A binder for a largely helical protein surface faces a chemical compromise: it must cover nonpolar side chains without stranding the charged ones that lie among them, since a charge stripped of water needs a new partner. The surface here belonged to an archaeal winged helix-turn-helix transcriptional regulator, and the binder was a nanobody (VHH). All structures were computed rather than measured, as was every verdict on whether a substitution strengthened, weakened or maintained binding.

Target sequence, possibly one domain of the protein: MATSYKPDETLLLRYLGASPTLRIIDFFLDNPLSDYSKNEIARNLAMSRVTFFKYWKELEKSGALKVTRQIGRATMYQLDRKNEVVKQTIRLDMALARKTMAKAVEEYQKPVAMNPKGR

Starting nanobody: QVQLVESGGGLVQPGGSLRLSCVASGFSIIYRVINWFRQAPGKEREFVAGVYALDNETYYADSVKGRFTVSRDDAKNTVYLQMNSLKPEDTGVYYCKRGYFSGSSSLWGQGTQVTVSS

Here is the predicted structure of the unmutated complex.
């Protein structure tokens, strides 16, 4: 059963904010070896079609997306791992992970406080 | 659907070794952090070890440093915890977990029991 996406769940979104662009990129980081149609991604992110297509266009223009196959009228996509913006986003995600390791150890030794919306 | 499944636990004598596996389904571990935690009876879960994506960086709690090794096999979408020189205080249920600060999407495995006893 697929879990609903929620803002601020990953380090990338937690530290940089849950913009539609970053939410799309983060979805692909969970799913780097699979491809998806635009409709599938928008549904998984619970993003309105207007918002999704606006930010999808910007990602396409940046070259961050590659087409993997066509199935009827549906186009399937992955992140283009050769694209420099994608590469640097992945490196940033890794840097955030390194920075927060000590905090993760400390957090899991004690009960977690209330939900993160208080940020 | 996403899940993590641990295996490889068992009963072992002090000084022995075990290798735990954590198999991920429904998502790729390539760009994610997978951590191992453990919980002894009557105690809270504590961090044991973790591995970061891409650069294969690993981190260990002081209590296991030098004895445990975490590794991953991206082709099998699996993280391993090699436990050597086991002590009775290593007894507990071992869990793997995706990420650090995941609320509603906290993904834990079901756990695998490790018992170190003479």
């Amino acid at each position: 059963m697929a879990t609903s996406y929620k803002p601020d769940e990953t380090l990338l979104l937690r530290y940089l904010g849950a913009s539609p662009t970053l939410r799309i990129i983060d979805f692909f980081l969970d799913n780097p070896l699979s491809d998806y149609s635009k409709n599938e991604i928008a549904r998984n992110l619970a993003m309105s079609r207007v918002t999704f297509f606006k930010y999808w266009k910007e990602l396409e223009k940046s070259g961050a997306l590659k087409v993997t196959r066509q199935i009827g009228r549906a186009t399937m996509y992955q992140l283009d791992r050769k694209n420099e913006v994608v590469k640097q986003t992945i490196r940033l995600d890794m840097a955030l992970a390194r920075k927060t390791m000590a905090k993760a150890v400390e957090e899991y030794q004690k009960p977690v406080a209330m939900n993160p919306k208080g940020r | 659907q996403v899940q993590l499944v641990e295996s490889g636990g068992g009963l072992v004598q002090p000084g022995g070794s075990l290798r735990l596996s954590c198999v991920a389904s429904g998502f790729s571990i390539i760009y994610r952090v997978i951590n191992w935690f453990r919980q002894a009876p009557g105690k809270e879960r504590e961090f044991v070890a973790g591995v970061y994506a891409l650069d294969n960086e690993t981190y260990y709690a002081d209590s296991v440093k030098g004895r445990f090794t975490v590794s991953r096999d991206d082709a099998k979408n699996t993280v391993y915890l090699q436990m050597n020189s086991l002590k009775p205080e290593d007894t507990g249920v071992y869990y793997c977990k995706r990420g650090y600060f995941s609320g509603s999407s906290s993904l834990w495995g079901q756990g695998t029991q490790v018992t170190v006893s003479s």

Residues are numbered sequentially along each chain, not by an antibody scheme. Each trial altered the best design so far, called the parent. The first parent, the starting nanobody, had no reliably modelled position on the target.

## Trial 1: CDR3 position 100

Changing the binder's tyrosine 100 to leucine left predicted binding about the same. Neither version docked convincingly, so the exchange of an aromatic ring for a smaller aliphatic group said little about this position. The parent was retained.

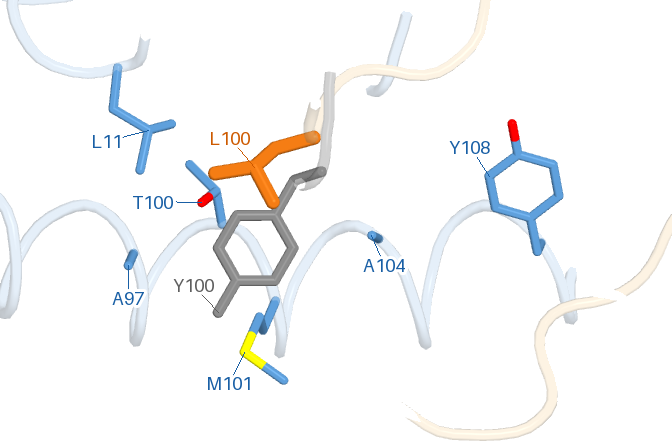
Tyrosine 100 to leucine near target Leu11, Thr100 and Met101, with the old side chain in gray, the new one in orange and target residues in blue. Only one of the repeated predictions is pictured each time, with dashes for its possible hydrogen bonds; a bond that most other predictions lack is treated as absent in the text.

## Trial 2: CDR1 position 32

Substitution of arginine 32 to tyrosine gave a poorer predicted binder and was discarded. It removed a positive charge, but with both placements uncertain, no particular contact could account for the decline.

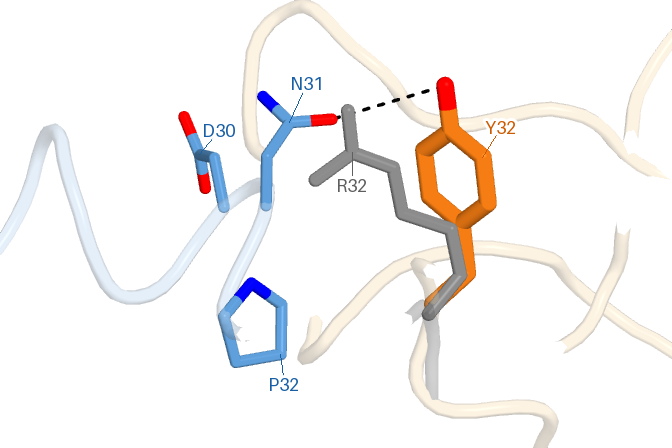
Arginine 32 to tyrosine near target Asp30, Asn31 and Pro32, with the old binder laid onto the new pose.

## Trial 3: CDR2 position 53

The change of alanine 53 to proline was predicted to improve binding greatly. The nanobody now took up a well-defined position, with Pro53 resting against the target's helical Met94. Proline offers a nonpolar ring and restricts the backbone, so it may have both suited the methionine and steadied CDR2. This variant became the parent.

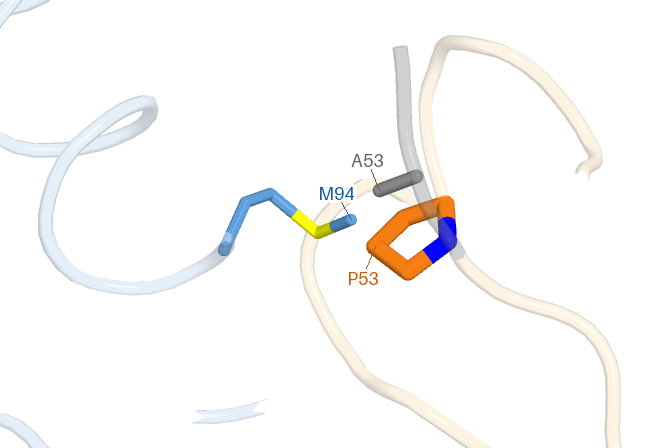
Alanine 53 to proline beside target Met94.

## Trial 4: CDR3 position 98

Converting the binder's arginine 98 to isoleucine was expected to reduce affinity sharply. Arg98 had only grazed target Asp30, yet without it no dependable docking remained. So marginal a contact did not fully explain the loss, although positive charge near the aspartate may have mattered. Arginine was kept.

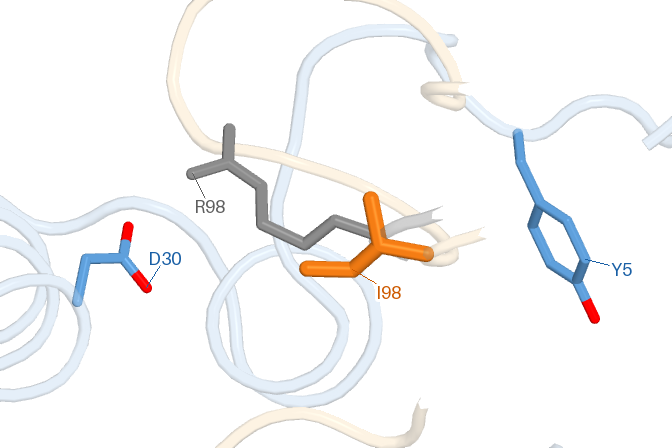
Arginine 98 to isoleucine, with target Tyr5 and Asp30.

## Trial 5: CDR1 position 32

The arginine 32 to histidine variant scored far below the parent and was dropped. In the docked parent, Arg32 formed salt bridges with target Asp26, Asp30 and Asp93, hydrogen-bonded to the backbone of Asp26 and lay against Leu29. Histidine is shorter and mostly neutral, and probably could not satisfy this acidic cluster. The variant had no reliable placement.

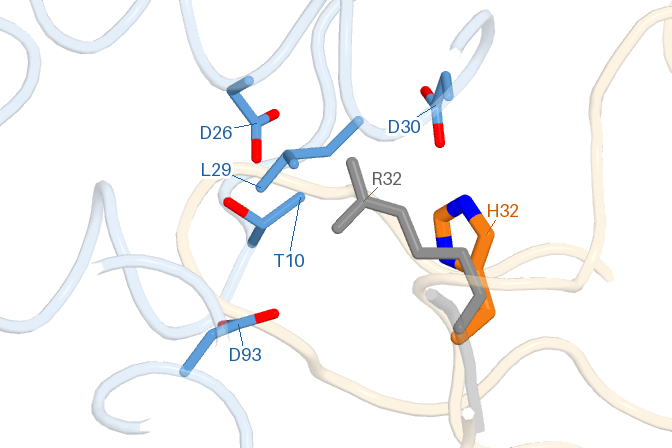
Arginine 32 to histidine near target Asp26, Asp30 and Asp93, with the variant laid onto the parent's pose.

## Trial 6: CDR1 position 27

With phenylalanine 27 changed to valine, predicted binding was essentially unchanged. The ring had packed against target Asp30, which valine scarcely reached, and the binder's Ile30 also lost contact with target Leu33. These contacts apparently contributed little. With nothing gained, the parent stood.

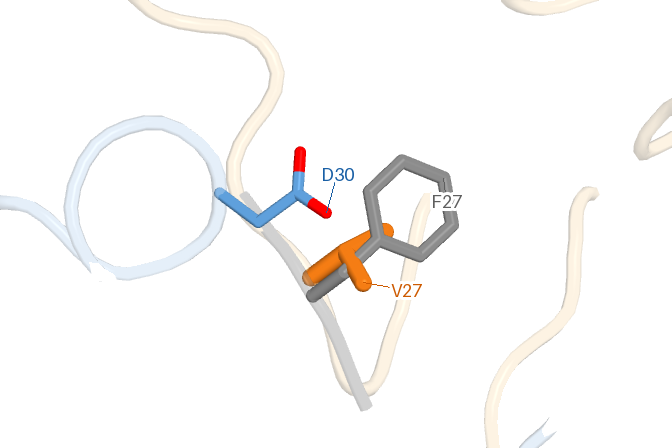
Phenylalanine 27 to valine beside target Asp30.

## Trial 7: CDR2 position 52

Substitution of tyrosine 52 to aspartate was predicted to impair binding severely. Tyr52 had covered target Ala97, Arg98 and Met101, whereas the variant could not be placed with confidence. Despite the nearby arginine, this stretch of helix seemed to need nonpolar cover that a short carboxylate could not supply. The substitution was rejected.

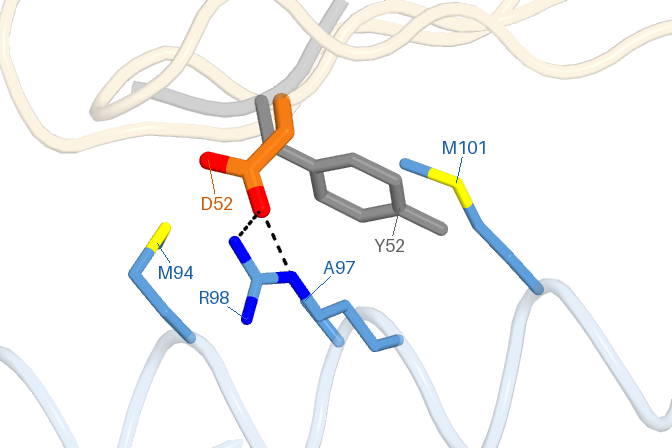
Tyrosine 52 to aspartate near target Met94, Ala97, Arg98 and Met101.

## Trial 8: CDR1 position 32

Changing arginine 32 to tryptophan produced a much poorer predicted binder, which was set aside. The salt bridges to target Asp26, Asp30 and Asp93 disappeared along with any well-defined docking. An indole is large and can donate a hydrogen bond, but these properties apparently could not stand in for positive charge.

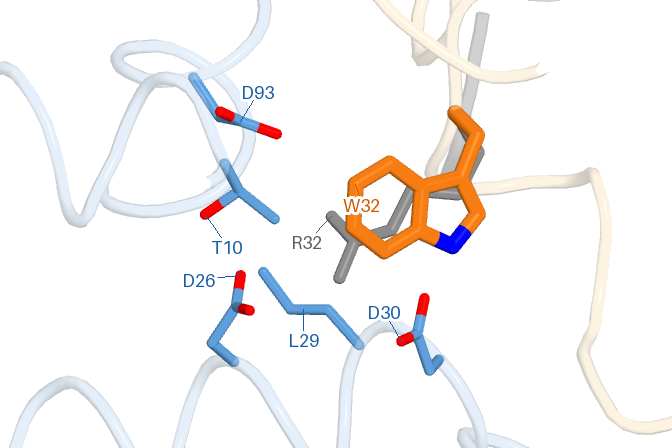
Arginine 32 to tryptophan near target Asp26, Leu29, Asp30 and Asp93, with the variant superposed on the parent's pose.

## Trial 9: CDR1 position 32

The substitution of arginine 32 to threonine was expected to reduce affinity greatly. The variant's placement was uncertain, and its small neutral side chain presumably had neither the reach nor the charge to engage the target's aspartates as arginine had. Arg32 remained.

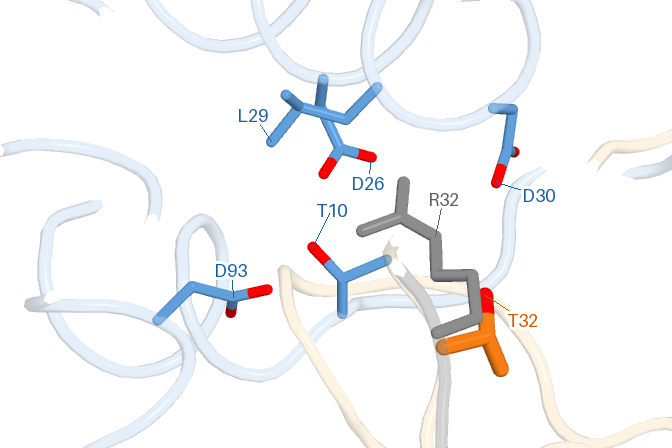
Arginine 32 to threonine near target Asp26, Asp30 and Asp93, with the variant laid onto the parent's pose.

## Trial 10: CDR2 position 55

The aspartate 55 to tryptophan variant scored far below the parent and was not kept. Asp55 had formed a salt bridge with target Arg98, while tryptophan packed against that arginine and target Met94. The added nonpolar contact was apparently a poor exchange for the charge pair.

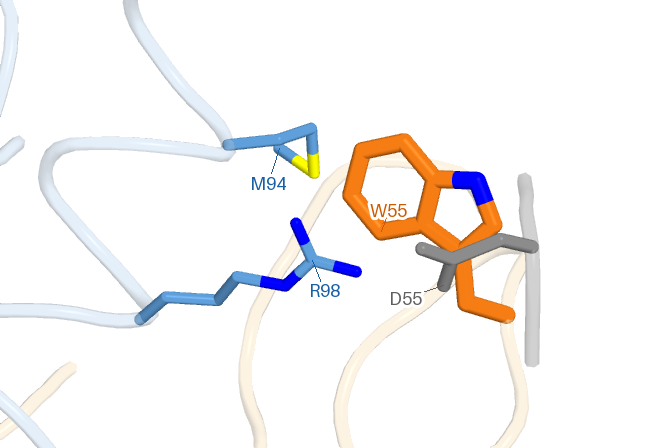
Aspartate 55 to tryptophan beside target Met94 and Arg98.

## Trial 11: CDR3 position 101

Changing the binder's phenylalanine 101 to leucine was predicted to impair binding. Both side chains merely brushed target Thr100. The nanobody shifted, bringing its Phe47 against target Tyr108 and its Leu54 against target Met94, while its Tyr52 gained a hydrogen bond to the backbone of target Arg98. These gains left the decline unexplained, and the parent was retained.

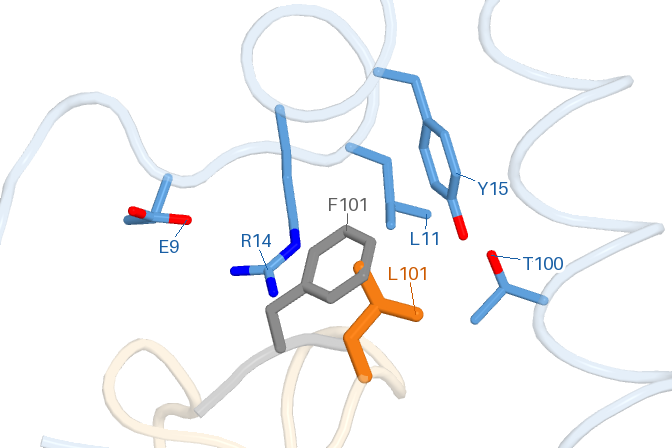
Phenylalanine 101 to leucine, with target Glu9, Leu11, Arg14, Tyr15 and Thr100.

## Trial 12: CDR1 position 28

Substitution of serine 28 to lysine gave a far poorer predicted binder and was discarded. Ser28 had made a backbone-to-backbone hydrogen bond with target Asp30 and touched Pro32, but the variant had no dependable docking. Lysine could in principle make the same backbone bond, so its long, charged side chain may have fitted badly at this close approach.

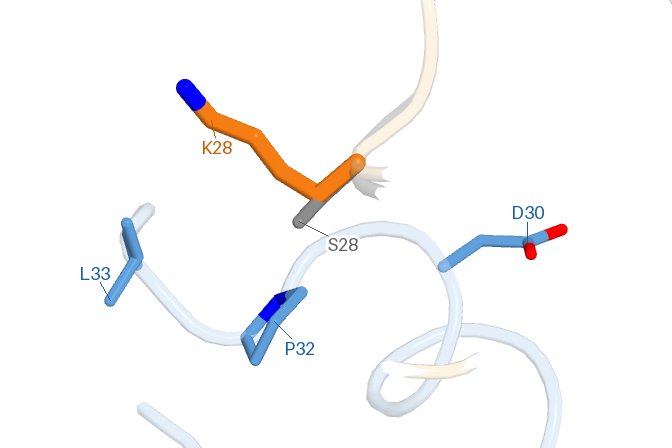
Serine 28 to lysine near target Asp30, Pro32 and Leu33, with the variant superposed on the parent's pose.

## Trial 13: CDR2 position 52

The change of tyrosine 52 to methionine was expected to enhance affinity greatly. Met52 still packed on target Ala97 and Arg98, but touched Met94 in place of Met101. Elsewhere, binder Val33 met target Met101, binder Phe47 met target Tyr108, and binder Leu54 met target Met94. A flexible nonpolar chain probably fitted the helix better than a rigid ring, while supplying the cover that aspartate had lacked. This variant became the parent.

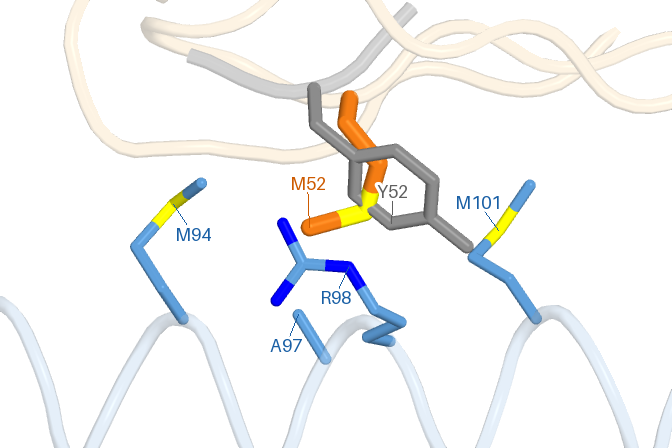
Tyrosine 52 to methionine beside target Met94, Ala97, Arg98 and Met101.

## Trial 14: CDR3 position 99

Converting glycine 99 to proline was predicted to improve binding, and the substitution was carried forward. Neither residue made lasting contact with the target, so the effect was probably indirect, perhaps a stiffening of CDR3. As the nanobody shifted, its Met52 reached target Met101 and its Ser104 hydrogen-bonded to target Arg14. In exchange, binder Glu46, Asp62 and Ser105 stopped packing on target Tyr108, Gln109 and Asp8, respectively.

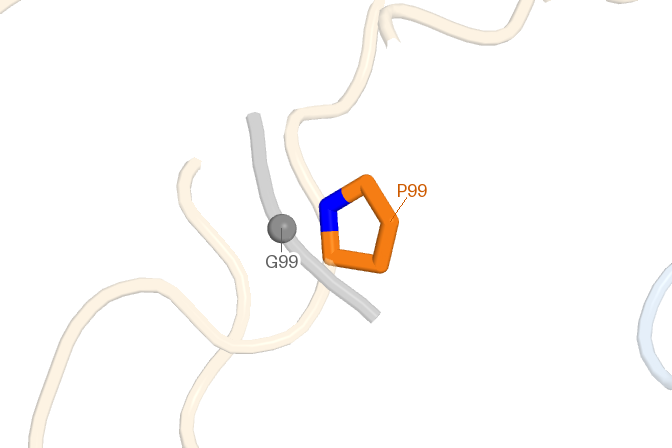
Glycine 99 to proline, with no target residue close enough to be drawn.

## Trial 15: CDR2 position 56

The asparagine 56 to glycine variant scored about level with the parent. Neither residue engaged the target consistently, which fitted the indifference to losing the side chain. The parent stayed in place.

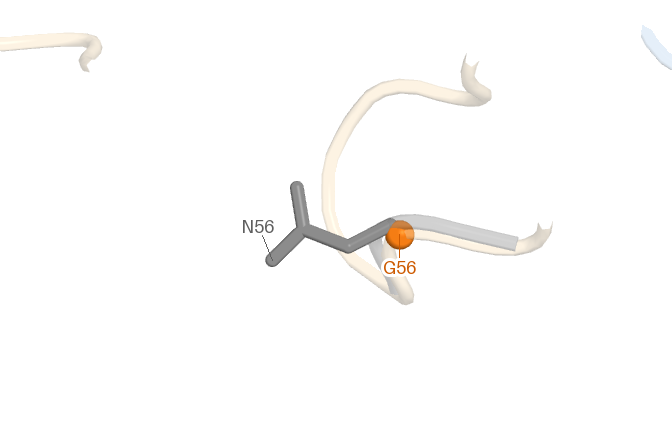
Asparagine 56 to glycine, with no target residue near enough to appear.

## Trial 16: CDR2 position 59

Changing tyrosine 59 to glutamine was expected to reduce affinity. Glutamine still touched target Met101 and Val105, as tyrosine had, but the nanobody moved. Its Val33 and Asn35 left target Met101, and its Asp62 lost a backbone hydrogen bond to target Gln109. The broad ring probably seated the binder on this nonpolar patch better than a polar amide could, and it was kept.

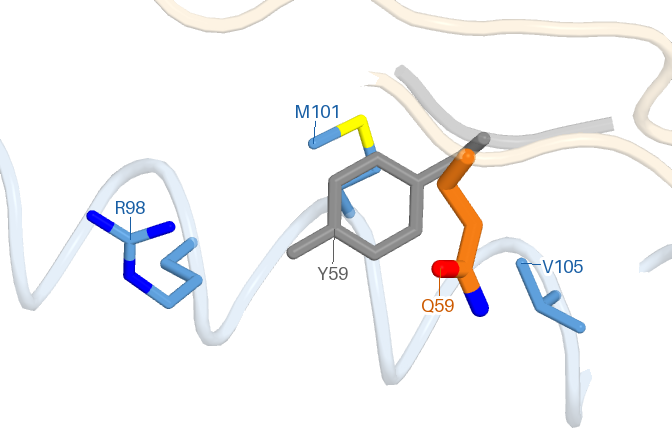
Tyrosine 59 to glutamine beside target Arg98, Met101 and Val105.

## Trial 17: CDR1 position 32

Substitution of arginine 32 to lysine yielded a poorer predicted binder and was rejected. Lysine packed on target Asp30 and kept that salt bridge, but lost arginine's contacts with Asp26, Leu29 and Asp93. The hydrogen bond from binder Ser104 to target Arg14 also vanished. Together with the other substitutions here, this suggested that charge helped but that spanning the cluster took arginine's broad guanidinium group.

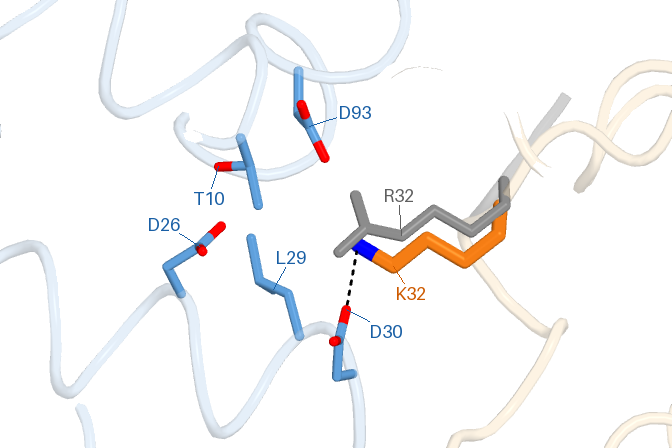
Arginine 32 to lysine near target Asp26, Leu29, Asp30 and Asp93.

## Trial 18: CDR3 position 101

In the current parent, changing phenylalanine 101 to leucine was again predicted to impair binding. Phe101 now packed on target Tyr5, whereas leucine only skimmed target Glu9. Binder Tyr100 also lost target Thr100, and binder Ser104 lost its hydrogen bond to target Arg14. Since leucine had also fared worse before the Tyr5 contact existed, the ring may have helped to organize CDR3 more generally. Phenylalanine was retained.

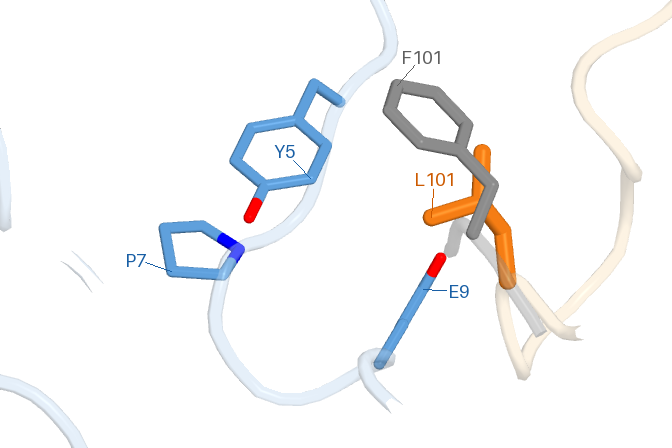
Phenylalanine 101 to leucine, with target Tyr5, Pro7 and Glu9.

## What the target favored

The best design came from trial 14 and carried the substitutions alanine 53 to proline, tyrosine 52 to methionine and glycine 99 to proline. It was a far better predicted binder than the starting nanobody, and its interface was modelled with confidence.

Final nanobody: QVQLVESGGGLVQPGGSLRLSCVASGFSIIYRVINWFRQAPGKEREFVAGVMPLDNETYYADSVKGRFTVSRDDAKNTVYLQMNSLKPEDTGVYYCKRPYFSGSSSLWGQGTQVTVSS

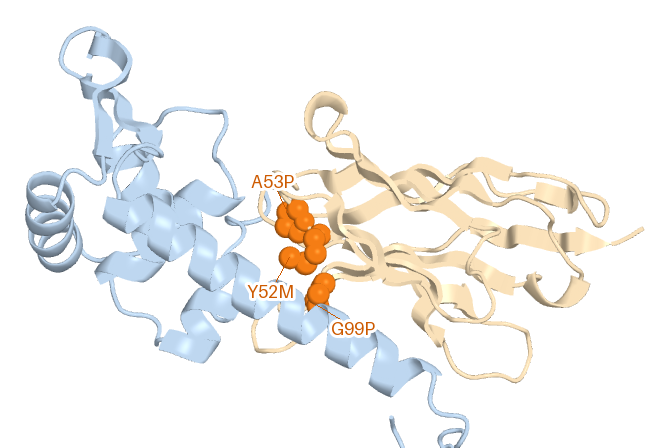
The final complex, with the target in pale blue, the binder in pale orange and the side chains that differ from the start as orange spheres.

The predictions favored nonpolar cover for the target helix running from Met94 to Tyr108. On the binder, this meant a flexible methionine at 52, a compact proline at 53 and an aromatic ring at 59, accompanied in the model by Val33, Phe37, Phe47 and Leu54.

They also favored complementary charges around that patch. Binder Arg32 spanned target Asp26, Asp30 and Asp93, and no replacement tried matched it. Binder Arg98 paired with target Asp30 in the final model, while binder Asp55 and Glu57 paired with target Arg98. In the loops, the preference was for a small serine at binder position 28, proline at 99 and phenylalanine at 101. Positions 27 and 56 tolerated smaller residues, and Tyr100, though it packed on the target in the final model, was tested only before a reliable docking emerged.

The predictions argued against neutralizing the binder's Arg32, Arg98 or Asp55, placing a carboxylate at 52 or a lysine at 28, and giving up the rings at 59 and 101.